Editing a minibinder against an SRPBCC family protein

The target, an SRPBCC family protein from a hydrothermal vent metagenome (possibly one domain of it): MKIHTAVGQYNASPDVLFSLLSKEENLPKWASNFCTSIEQREDHYFITTTSGQELCFKIEANAETGTIDMAVGTSKDRMWSGPHRVASDNLGGSLFIFTHIQSPGQTNEEFDMGCKGLAEEFEVIRSLVD

The starting binder, 92 residues long: EKKVSKEEIRKVVEDIVKELKKYGYILKNFGGFLVMLLYSLGFTEKTLEKFKKKIKKILKKASKNKKLDKESNKKIGKKIFDLAKEVVKEEN

Backbone model:
């Protein structure tokens, strides 16, 4: 099981960055290597991935701590959460701390491709907030 | 019937991913979630063998596709994902 933590630094304030990243409906705006669309069905969100898969998606966020847990799964009852955080850079800007954990059954090659795609997505986030 | 192990499912999925990659498809976050789906659907040896037979037809068509773009990646991924669900429904 591989684990990778990436950090993006932004000129935007932590509140601005958190507001973008903590809402499920914003995922397609920035996660362009993962998500093509999102749809709310009753009390749950469903995404279509760039590989045509439908996955259940949920964000659990706490603005006081800047924590953002992003969960994906094949159903509402089988979700795998990634632990993320928005924090101050102590200079008026912000940090996005994203931990990518290799999912069960994911190959090392797929994981490495995901890490490369995340770096590109960090630049998409920059274009949206900076 | 007895459910196949996650490891058996992973091997089948790895072969599918390798073939699609060989044909030039770029499938992000595909293999891992396909393994999870097949396992969560409760695939048996019978279901897995039926899936393997039907996937060969999909892969043969995929090998002939000359226009490989983001839409082609989505279409082939969706087709495989949907096939897994259909195979289980047919056996139930």
């Amino acid at each position: 099981m591989k684990i990778h933590t990436a950090v993006g630094q932004y000129n935007a304030s932590p509140d601005v960055l958190f507001s973008l990243l903590s809402k499920e409906e914003n995922l397609p705006k920035w996660a362009s290597n993962f998500c093509t669309s999102i749809e709310q069905r009753e009390d749950h969100y469903f995404i279509t991935t760039t590989s045509g898969q439908e996955l259940c998606f949920k964000i659990e966020a706490n603005a006081e701590t800047g924590t953002i847990d992003m969960a994906v799964g094949t159903s509402k009852d089988r979700m795998w959460s990634g632990p993320h955080r928005v924090a101050s850079d102590n200079l008026g800007g912000s940090l996005f701390i994203f931990t990518h954990i290799q999912s069960p059954g994911q190959t090392n090659e797929e994981f490495d491709m995901g890490c490369k795609g995340l770096a590109e997505e960090f630049e998409v986030i920059r274009s949206l907030v900076d | 019937e007895k459910k196949v192990s996650k490891e058996e499912i992973r091997k089948v999925v790895e072969d599918i991913v390798k073939e699609l990659k060989k044909y030039g498809y770029i499938l992000k976050n595909f293999g891992g979630f396909l393994v999870m789906l097949l396992y969560s659907l409760g695939f048996t040896e019978k279901t897995l063998e039926k899936f393997k037979k039907k996937i060969k037809k999909i892969l043969k068509k995929a090998s002939k596709n000359k226009k490989l773009d983001k839409e082609s990646n989505k279409k082939i991924g969706k087709k495989i994902f949907d096939l897994a669900k259909e195979v289980v429904k047919e056996e139930n």

The site centred on the target's Thr50–Gln53 turn and the nearby Gly105 loop and Glu110. The binder's second helix lay against target Leu55, Val72, Thr74, Arg78 and Trp80, and its first turn hydrogen-bonded to Glu110. The preceding binder loop reached target Asn33, while the fourth helix covered the Thr50–Gln53 turn. All structures and changes in binding described here were computed, not measured. Edits always refer to the binder, and each round was compared with the current lead, initially the starting design.

Round 1. With p.Met36Val and p.Gly77Tyr, the binder's predicted engagement with the target was severely impaired. Binder Met36, in the second helix, had rested against target Trp80, and Gly77, in the fourth, had grazed target Ser51. The variant could not be placed reliably. Valine may have been too short, or tyrosine too bulky, but the pairing left the cause open.

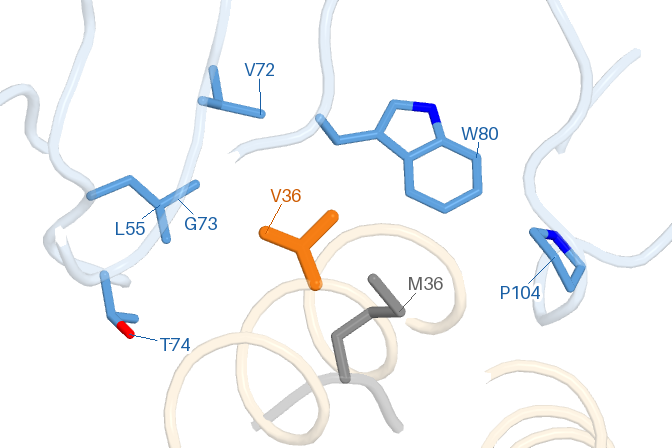
The p.Met36Val edit near target Leu55, Val72, Trp80 and Pro104, with the old side chain gray, the new one orange and target residues blue. The close-ups each come from a single predicted structure, whose polar contacts are dashed; a bond that most other predictions lack is treated as absent in the text.

Round 2. The variant carrying p.Asn73Gln and p.Lys74Gln was predicted to bind far less strongly than the current lead. In the binder's fourth helix, Asn73 had only brushed target Thr50 and Ser51, whereas Lys74 had leaned on Thr50 and Gly52. No dependable complex emerged. Glutamine may have been a poor substitute for lysine's long nonpolar stem, though neither edit was tested alone.

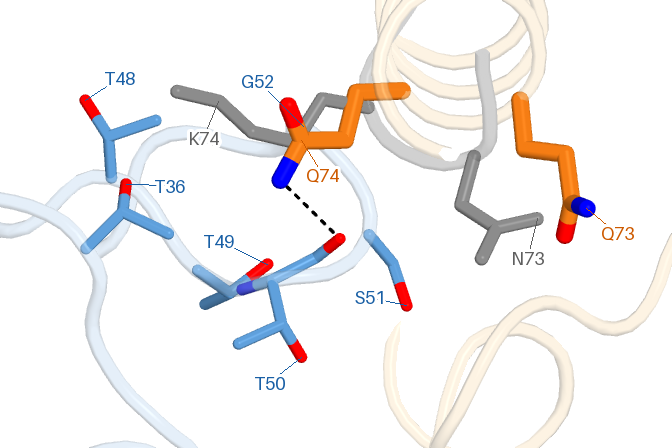
The p.Asn73Gln and p.Lys74Gln edits beside target Thr36 and Thr48 through Gly52.

Round 3. Once p.Phe33Gly and p.Lys74Met were introduced, the modelled interaction strengthened greatly, and this variant became the current lead. Binder Phe33, in the second helix, had contacted target Leu55 and Val72; glycine instead made a backbone hydrogen bond to target Gln53, while binder Phe30 lost its own. Binder Met74 touched target Thr36 in place of Thr50 and Gly52, and binder Phe81 picked up Gly52. Removing the ring may have let the helix sit closer, and methionine offered reach without charge, but their contributions could not be separated.

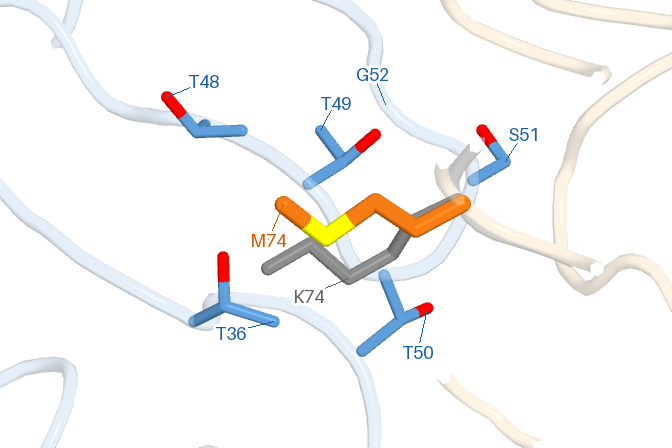
The p.Lys74Met edit beside target Thr36, Thr50, Ser51 and Gly52.

Round 4. When the binder took on p.Asn73Met, its predicted engagement was enhanced, and the edit was carried forward. Binder Asn73 had skimmed target Ser51, and methionine kept no lasting contact. Nearby, binder Met74 moved from target Thr36 to Thr50, while binder Met36 gained target Pro104 and Lys28 settled against target Asn33. The benefit was probably indirect, perhaps because methionine favors a helix more than asparagine does.

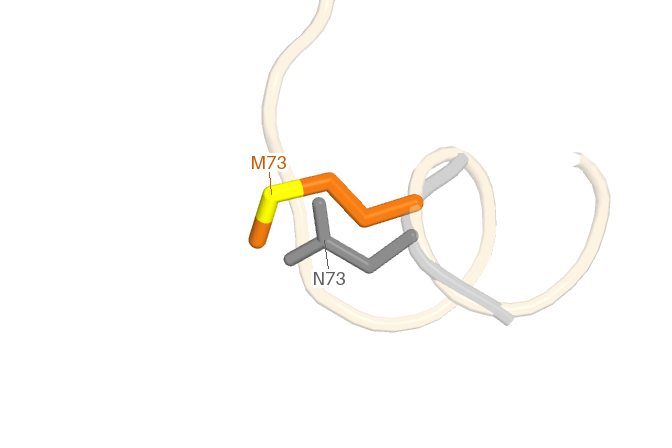
The p.Asn73Met edit, with no target residue close enough to be drawn.

Round 5. For the variant with p.Val35Glu and p.Phe81Met, computed binding was much weaker than the lead's. Binder Val35 had sat against target Gly105, and Phe81 had spread over target Ser51, Gly52 and Gln53. The prediction settled on no trustworthy arrangement. A charge pressed against the loop, or the loss of a broad ring over the turn, could each have been responsible.

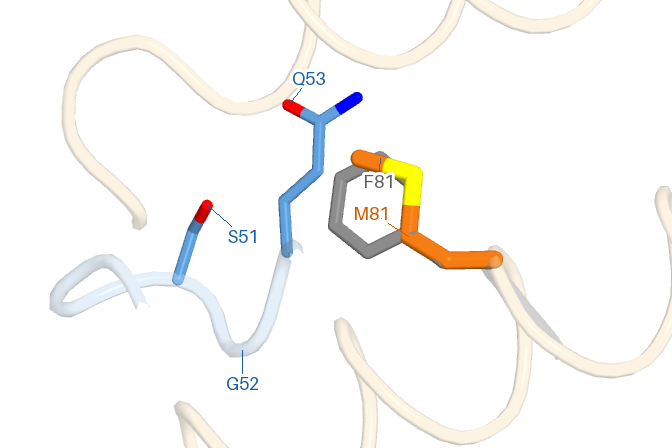
The p.Phe81Met edit, overlaid on the earlier design's pose, beside target Ser51, Gly52 and Gln53.

Round 6. After p.Lys85Glu was introduced, the predicted interaction weakened sharply. Binder Lys85, in the fourth helix, had lightly touched target Glu54; glutamate held no steady contact. Hydrogen bonds from binder Arg10 to the target's Pro104 backbone and from binder Lys28 to target Asn33 also disappeared. Reversing the charge plausibly turned attraction to Glu54 into repulsion, a reminder that charges act beyond touching distance.

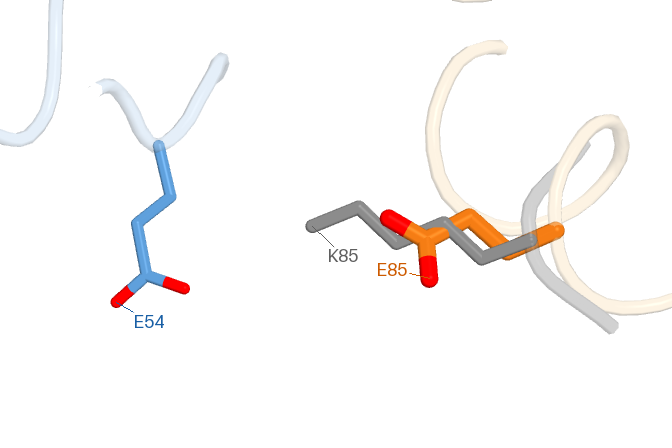
The p.Lys85Glu edit near target Glu54.

Round 7. With p.Gly31Ser in the binder, modelled engagement was impaired. Binder Gly31, at the start of the second helix, had hydrogen-bonded to target Glu110 through its backbone. Serine kept that bond and added others to Glu110 and the target's Gly105 backbone. However, binder Leu27 left target Ser51, and binder Asn29 traded its bond to target Gln106 for one to the Asn33 backbone. Even a small side chain may have displaced the neighboring loop.

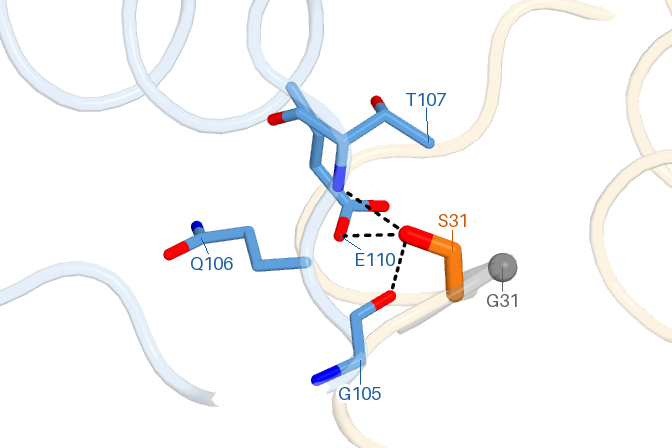
The p.Gly31Ser edit beside target Gly105, Gln106, Thr107 and Glu110.

Round 8. The variant bearing p.Lys28Ile and p.Gly33Gln was expected to bind less strongly than the lead. Binder Lys28 had touched and hydrogen-bonded to target Asn33; isoleucine made only a backbone bond to target Ser51. Binder Gln33 bonded to target Thr49 and lay against Thr49 and Gln53, but glycine's backbone bond to Gln53 was gone. Either lost bond could have outweighed the gains.

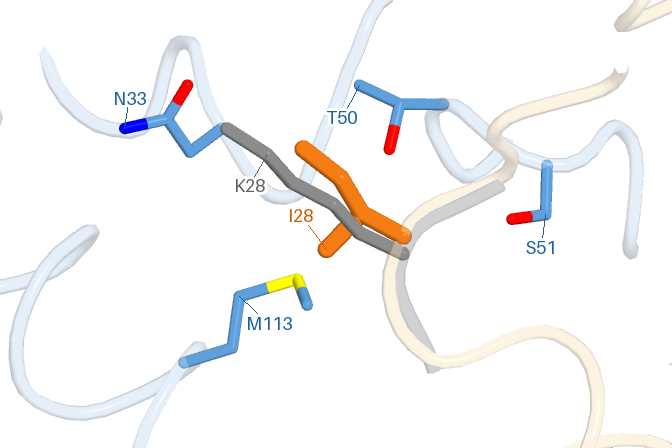
The p.Lys28Ile edit near target Asn33, Thr50, Ser51 and Met113.

Round 9. Once p.Gly33Arg was introduced, the computed interaction weakened drastically. Binder Gly33 had bonded to target Gln53 through its backbone, and with arginine no credible complex was found. A long, charged side chain probably fitted badly near target Leu55 and Val72. Together with the phenylalanine and glutamine designs, this suggested that the position did best with no side chain.

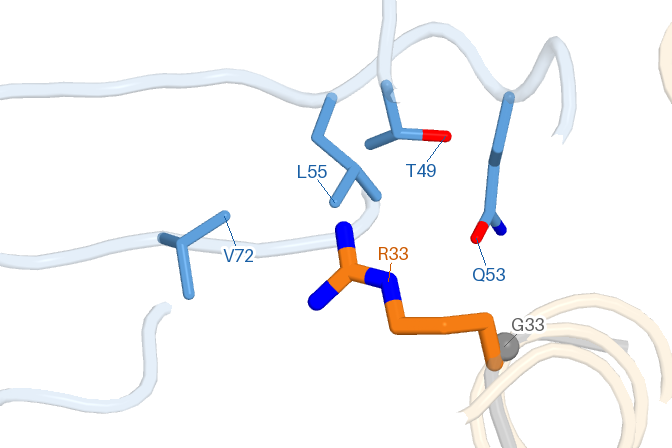
The p.Gly33Arg edit, overlaid on the earlier design's pose, near target Thr49, Gln53, Leu55 and Val72.

Round 10. When the binder took on p.Phe30Arg and p.Met74Ile, its predicted engagement was badly impaired. Binder Phe30 had rested on target Ser51, and Met74 had stretched along target Thr50, Ser51 and Gly52. The variant's placement was too uncertain to read contacts from. Arginine put a charge beside the turn, and branched isoleucine lacked methionine's reach; either might have spoiled the fit.

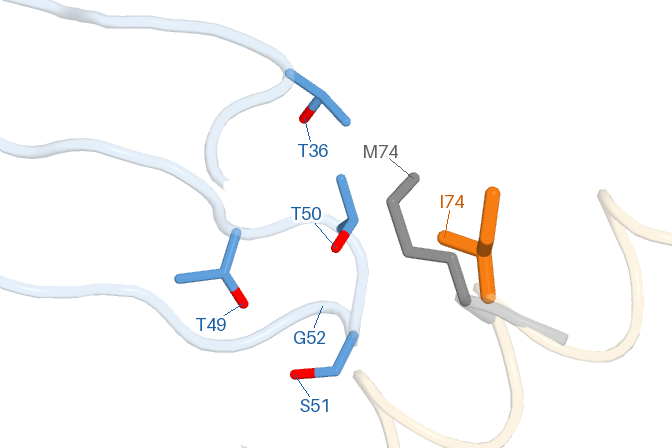
The p.Met74Ile edit, overlaid on the earlier design's pose, near target Thr36 and Thr49 through Gly52.

Round 11. The p.Ser40Asp variant was predicted to bind more strongly than the current lead, and replaced it. Binder Ser40, in the second helix, had hydrogen-bonded to target Thr74 and touched both Thr74 and Arg78. Aspartate preserved these contacts, and binder Leu37 now met Thr74 too. A negative charge beside Arg78 was a likely source of the gain, although no salt bridge was seen.

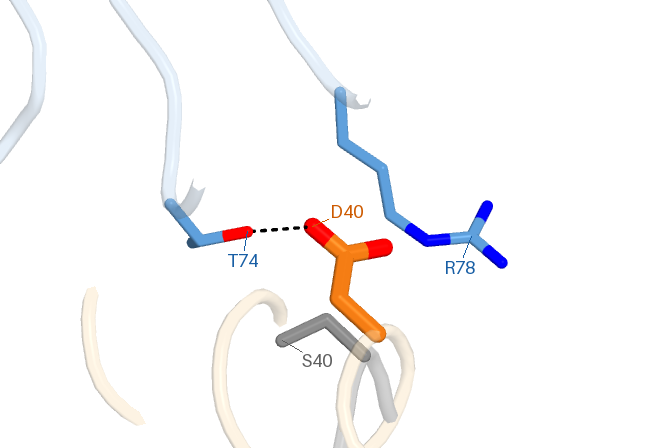
The p.Ser40Asp edit beside target Thr74 and Arg78.

Round 12. After p.Ile26Glu was introduced, the modelled interaction weakened. Neither residue at this binder loop position kept a steady hold on the target. Elsewhere, binder Met74 lost target Gly52, while binder Lys28 and Phe30 gained packing against target Asn33 and Ser51, respectively. These shifts did not clearly explain the result; isoleucine may have helped support the loop.

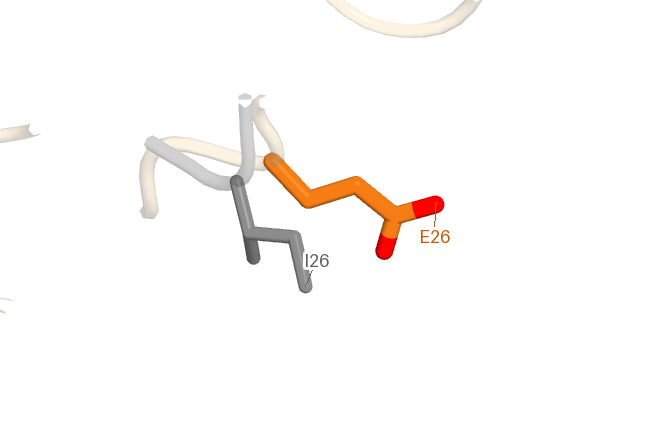
The p.Ile26Glu edit, with no target residue within drawing range.

Round 13. With p.Lys28Gln and p.Leu37His, the binder's expected engagement was heavily impaired. At binder position 28, lysine's bond to target Asn33 gave way to bonds involving the Asn33 backbone and Gln106, plus contact with target Met113 and Gly114. Binder Leu37 had nestled against target Thr74, but histidine only grazed Thr74 and Gln53. Binder Gly32 also lost its bond to target Glu110, and Met36 left target Pro104 and Gly105. The second helix seemed to have been unseated, by one edit or both.

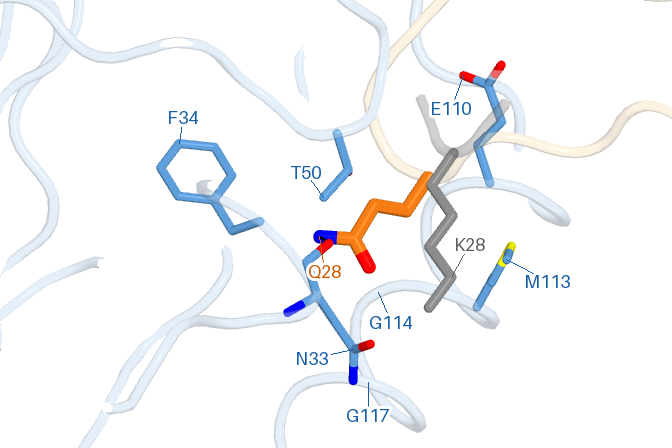
The p.Lys28Gln edit near target Asn33, Glu110, Met113 and Gly114.

Round 14. For the p.Val87Ile variant, predicted binding was about as strong as the lead's, and the lead was kept. Neither residue, late in the binder's fourth helix, made lasting contact with the target. One extra carbon away from the interface apparently mattered little.

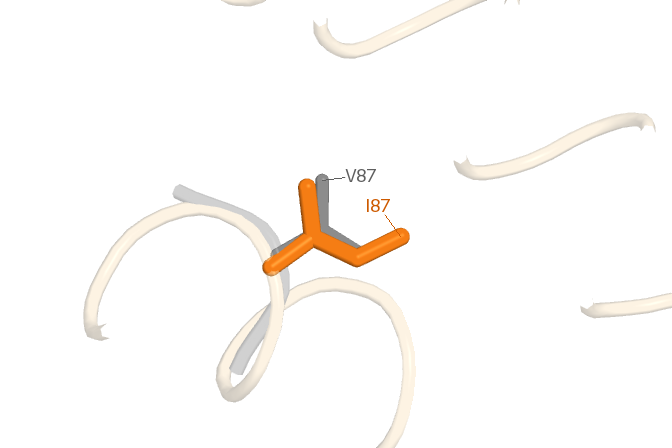
The p.Val87Ile edit, with no target residue near enough to appear.

Round 15. Once p.Lys6Ile and p.Leu27Met were introduced, the computed interaction persisted essentially unaltered, and neither edit was retained. In the binder's first helix, Ile6 pressed against target Pro104, which lysine had only brushed. In the loop, Met27 held target Ser51 more loosely than leucine had. Binder Lys28 and Asn29 gained bonds to target Thr50, but binder Met74 and Lys78 left target Gly52. Gains and losses may have cancelled.

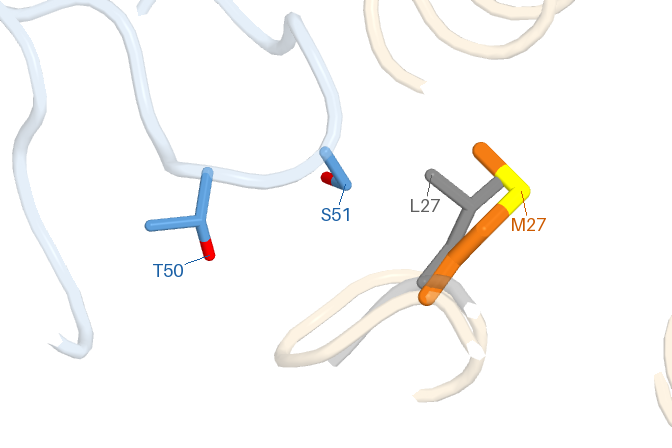
The p.Leu27Met edit beside target Thr50 and Ser51.

Round 16. When the binder took on p.Lys85Leu, its predicted engagement was impaired. Leucine lost lysine's glancing contact with target Glu54, and binder Leu27, Asn29 and Met36 lost target Ser51, Gln106 and Gly105, respectively. Removing the positive charge cost less than reversing it had in round 6, albeit on a different lead. Both results fitted an attraction between binder Lys85 and target Glu54.

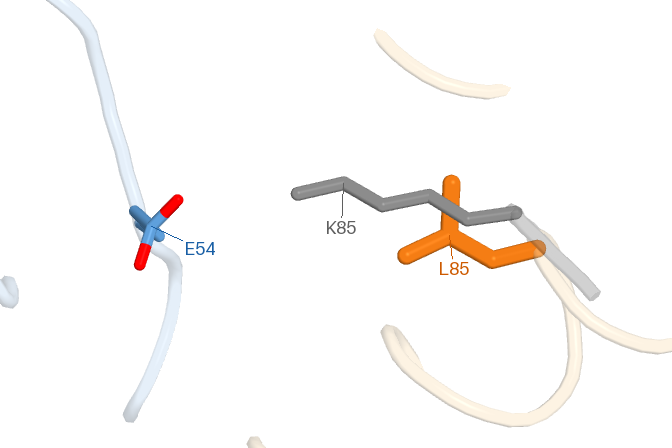
The p.Lys85Leu edit near target Glu54.

Round 17. The p.Lys28Met variant was modelled as binding less strongly than the lead. Methionine lay against target Asn33, Met113 and Gly114 but could not make lysine's hydrogen bond to Asn33. Binder Met36 also moved from target Pro104 and Gly105 to Thr74. This lone edit, consistent with the paired ones in rounds 8 and 13, suggested that lysine's polar tip was worth more than extra packing.

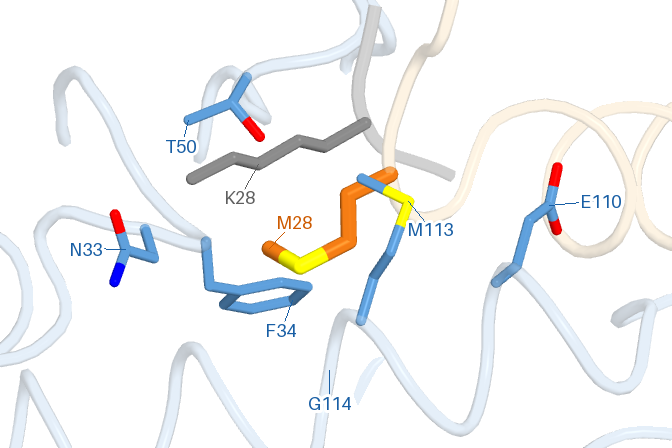
The p.Lys28Met edit near target Asn33, Phe34, Met113 and Gly114.

Round 18. After p.Leu27Met and p.Glu71Lys were introduced, the predicted interaction weakened greatly. Binder Met27 kept leucine's contact with target Ser51, and binder position 71 had no steady target contact before or after. Yet binder Lys28, Asn29 and Gly32 lost their bonds to target Asn33, Gln106 and Glu110, with Lys28 switching to the Asn33 backbone. Since Met27 had been tolerated in round 15, suspicion fell on the charge reversal, though neither edit was isolated.

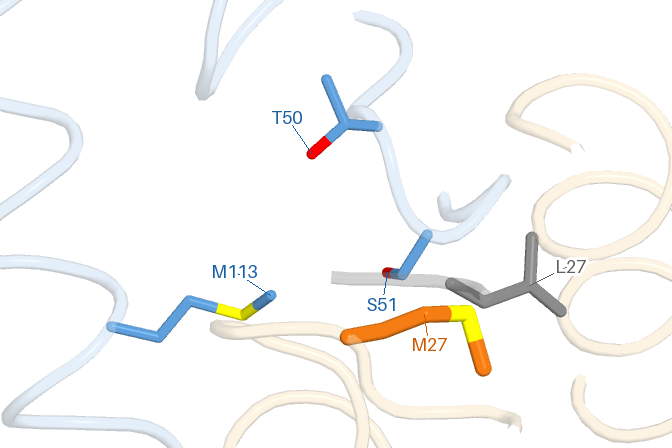
The p.Leu27Met edit near target Thr50, Ser51 and Met113.

The best design overall came from round 11 and carried p.Phe33Gly, p.Ser40Asp, p.Asn73Met and p.Lys74Met. It was predicted to bind far better than the start, with a confidently modelled interface.

Its sequence: EKKVSKEEIRKVVEDIVKELKKYGYILKNFGGGLVMLLYDLGFTEKTLEKFKKKIKKILKKASKNKKLDKESMMKIGKKIFDLAKEVVKEEN

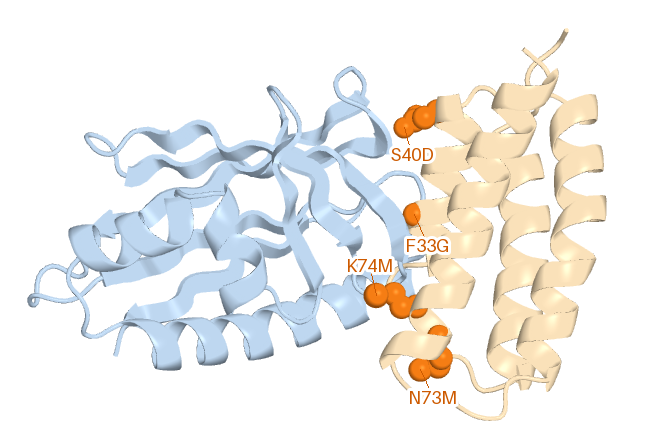
The whole final complex, with the target pale blue, the binder pale orange and side chains that differ from the start as orange spheres.

For this target, the predictions favored a closely seated second helix. Binder Gly31 and Gly32 offered backbone bonds to target Glu110, and Gly33 offered one to Gln53. Nonpolar binder Val35 and Met36 covered the target's Pro104–Gly105 loop, and Leu37 met Thr74, while a short acidic residue at binder position 40 suited target Thr74 and Arg78. The target's Thr50–Gln53 turn appeared to want a long, unbranched nonpolar residue at binder position 74 and a ring at 81, although those preferences rested on paired edits. Methionine at binder position 73 seemed to help indirectly. At the edges, the models favored binder Lys28 for its bond to target Asn33 and a positive charge at binder position 85 near target Glu54.

The predictions argued against side chains at binder positions 31 and 33, against an acid at 26 or 85, and against trading Lys28's hydrogen bond for nonpolar contact. New contacts alone were no guarantee: a salt bridge between binder Lys21 and target Glu109 reappeared in several variants predicted to bind worse. The favored design kept the helix's backbone bonds and its cover over the target's turn and loop intact.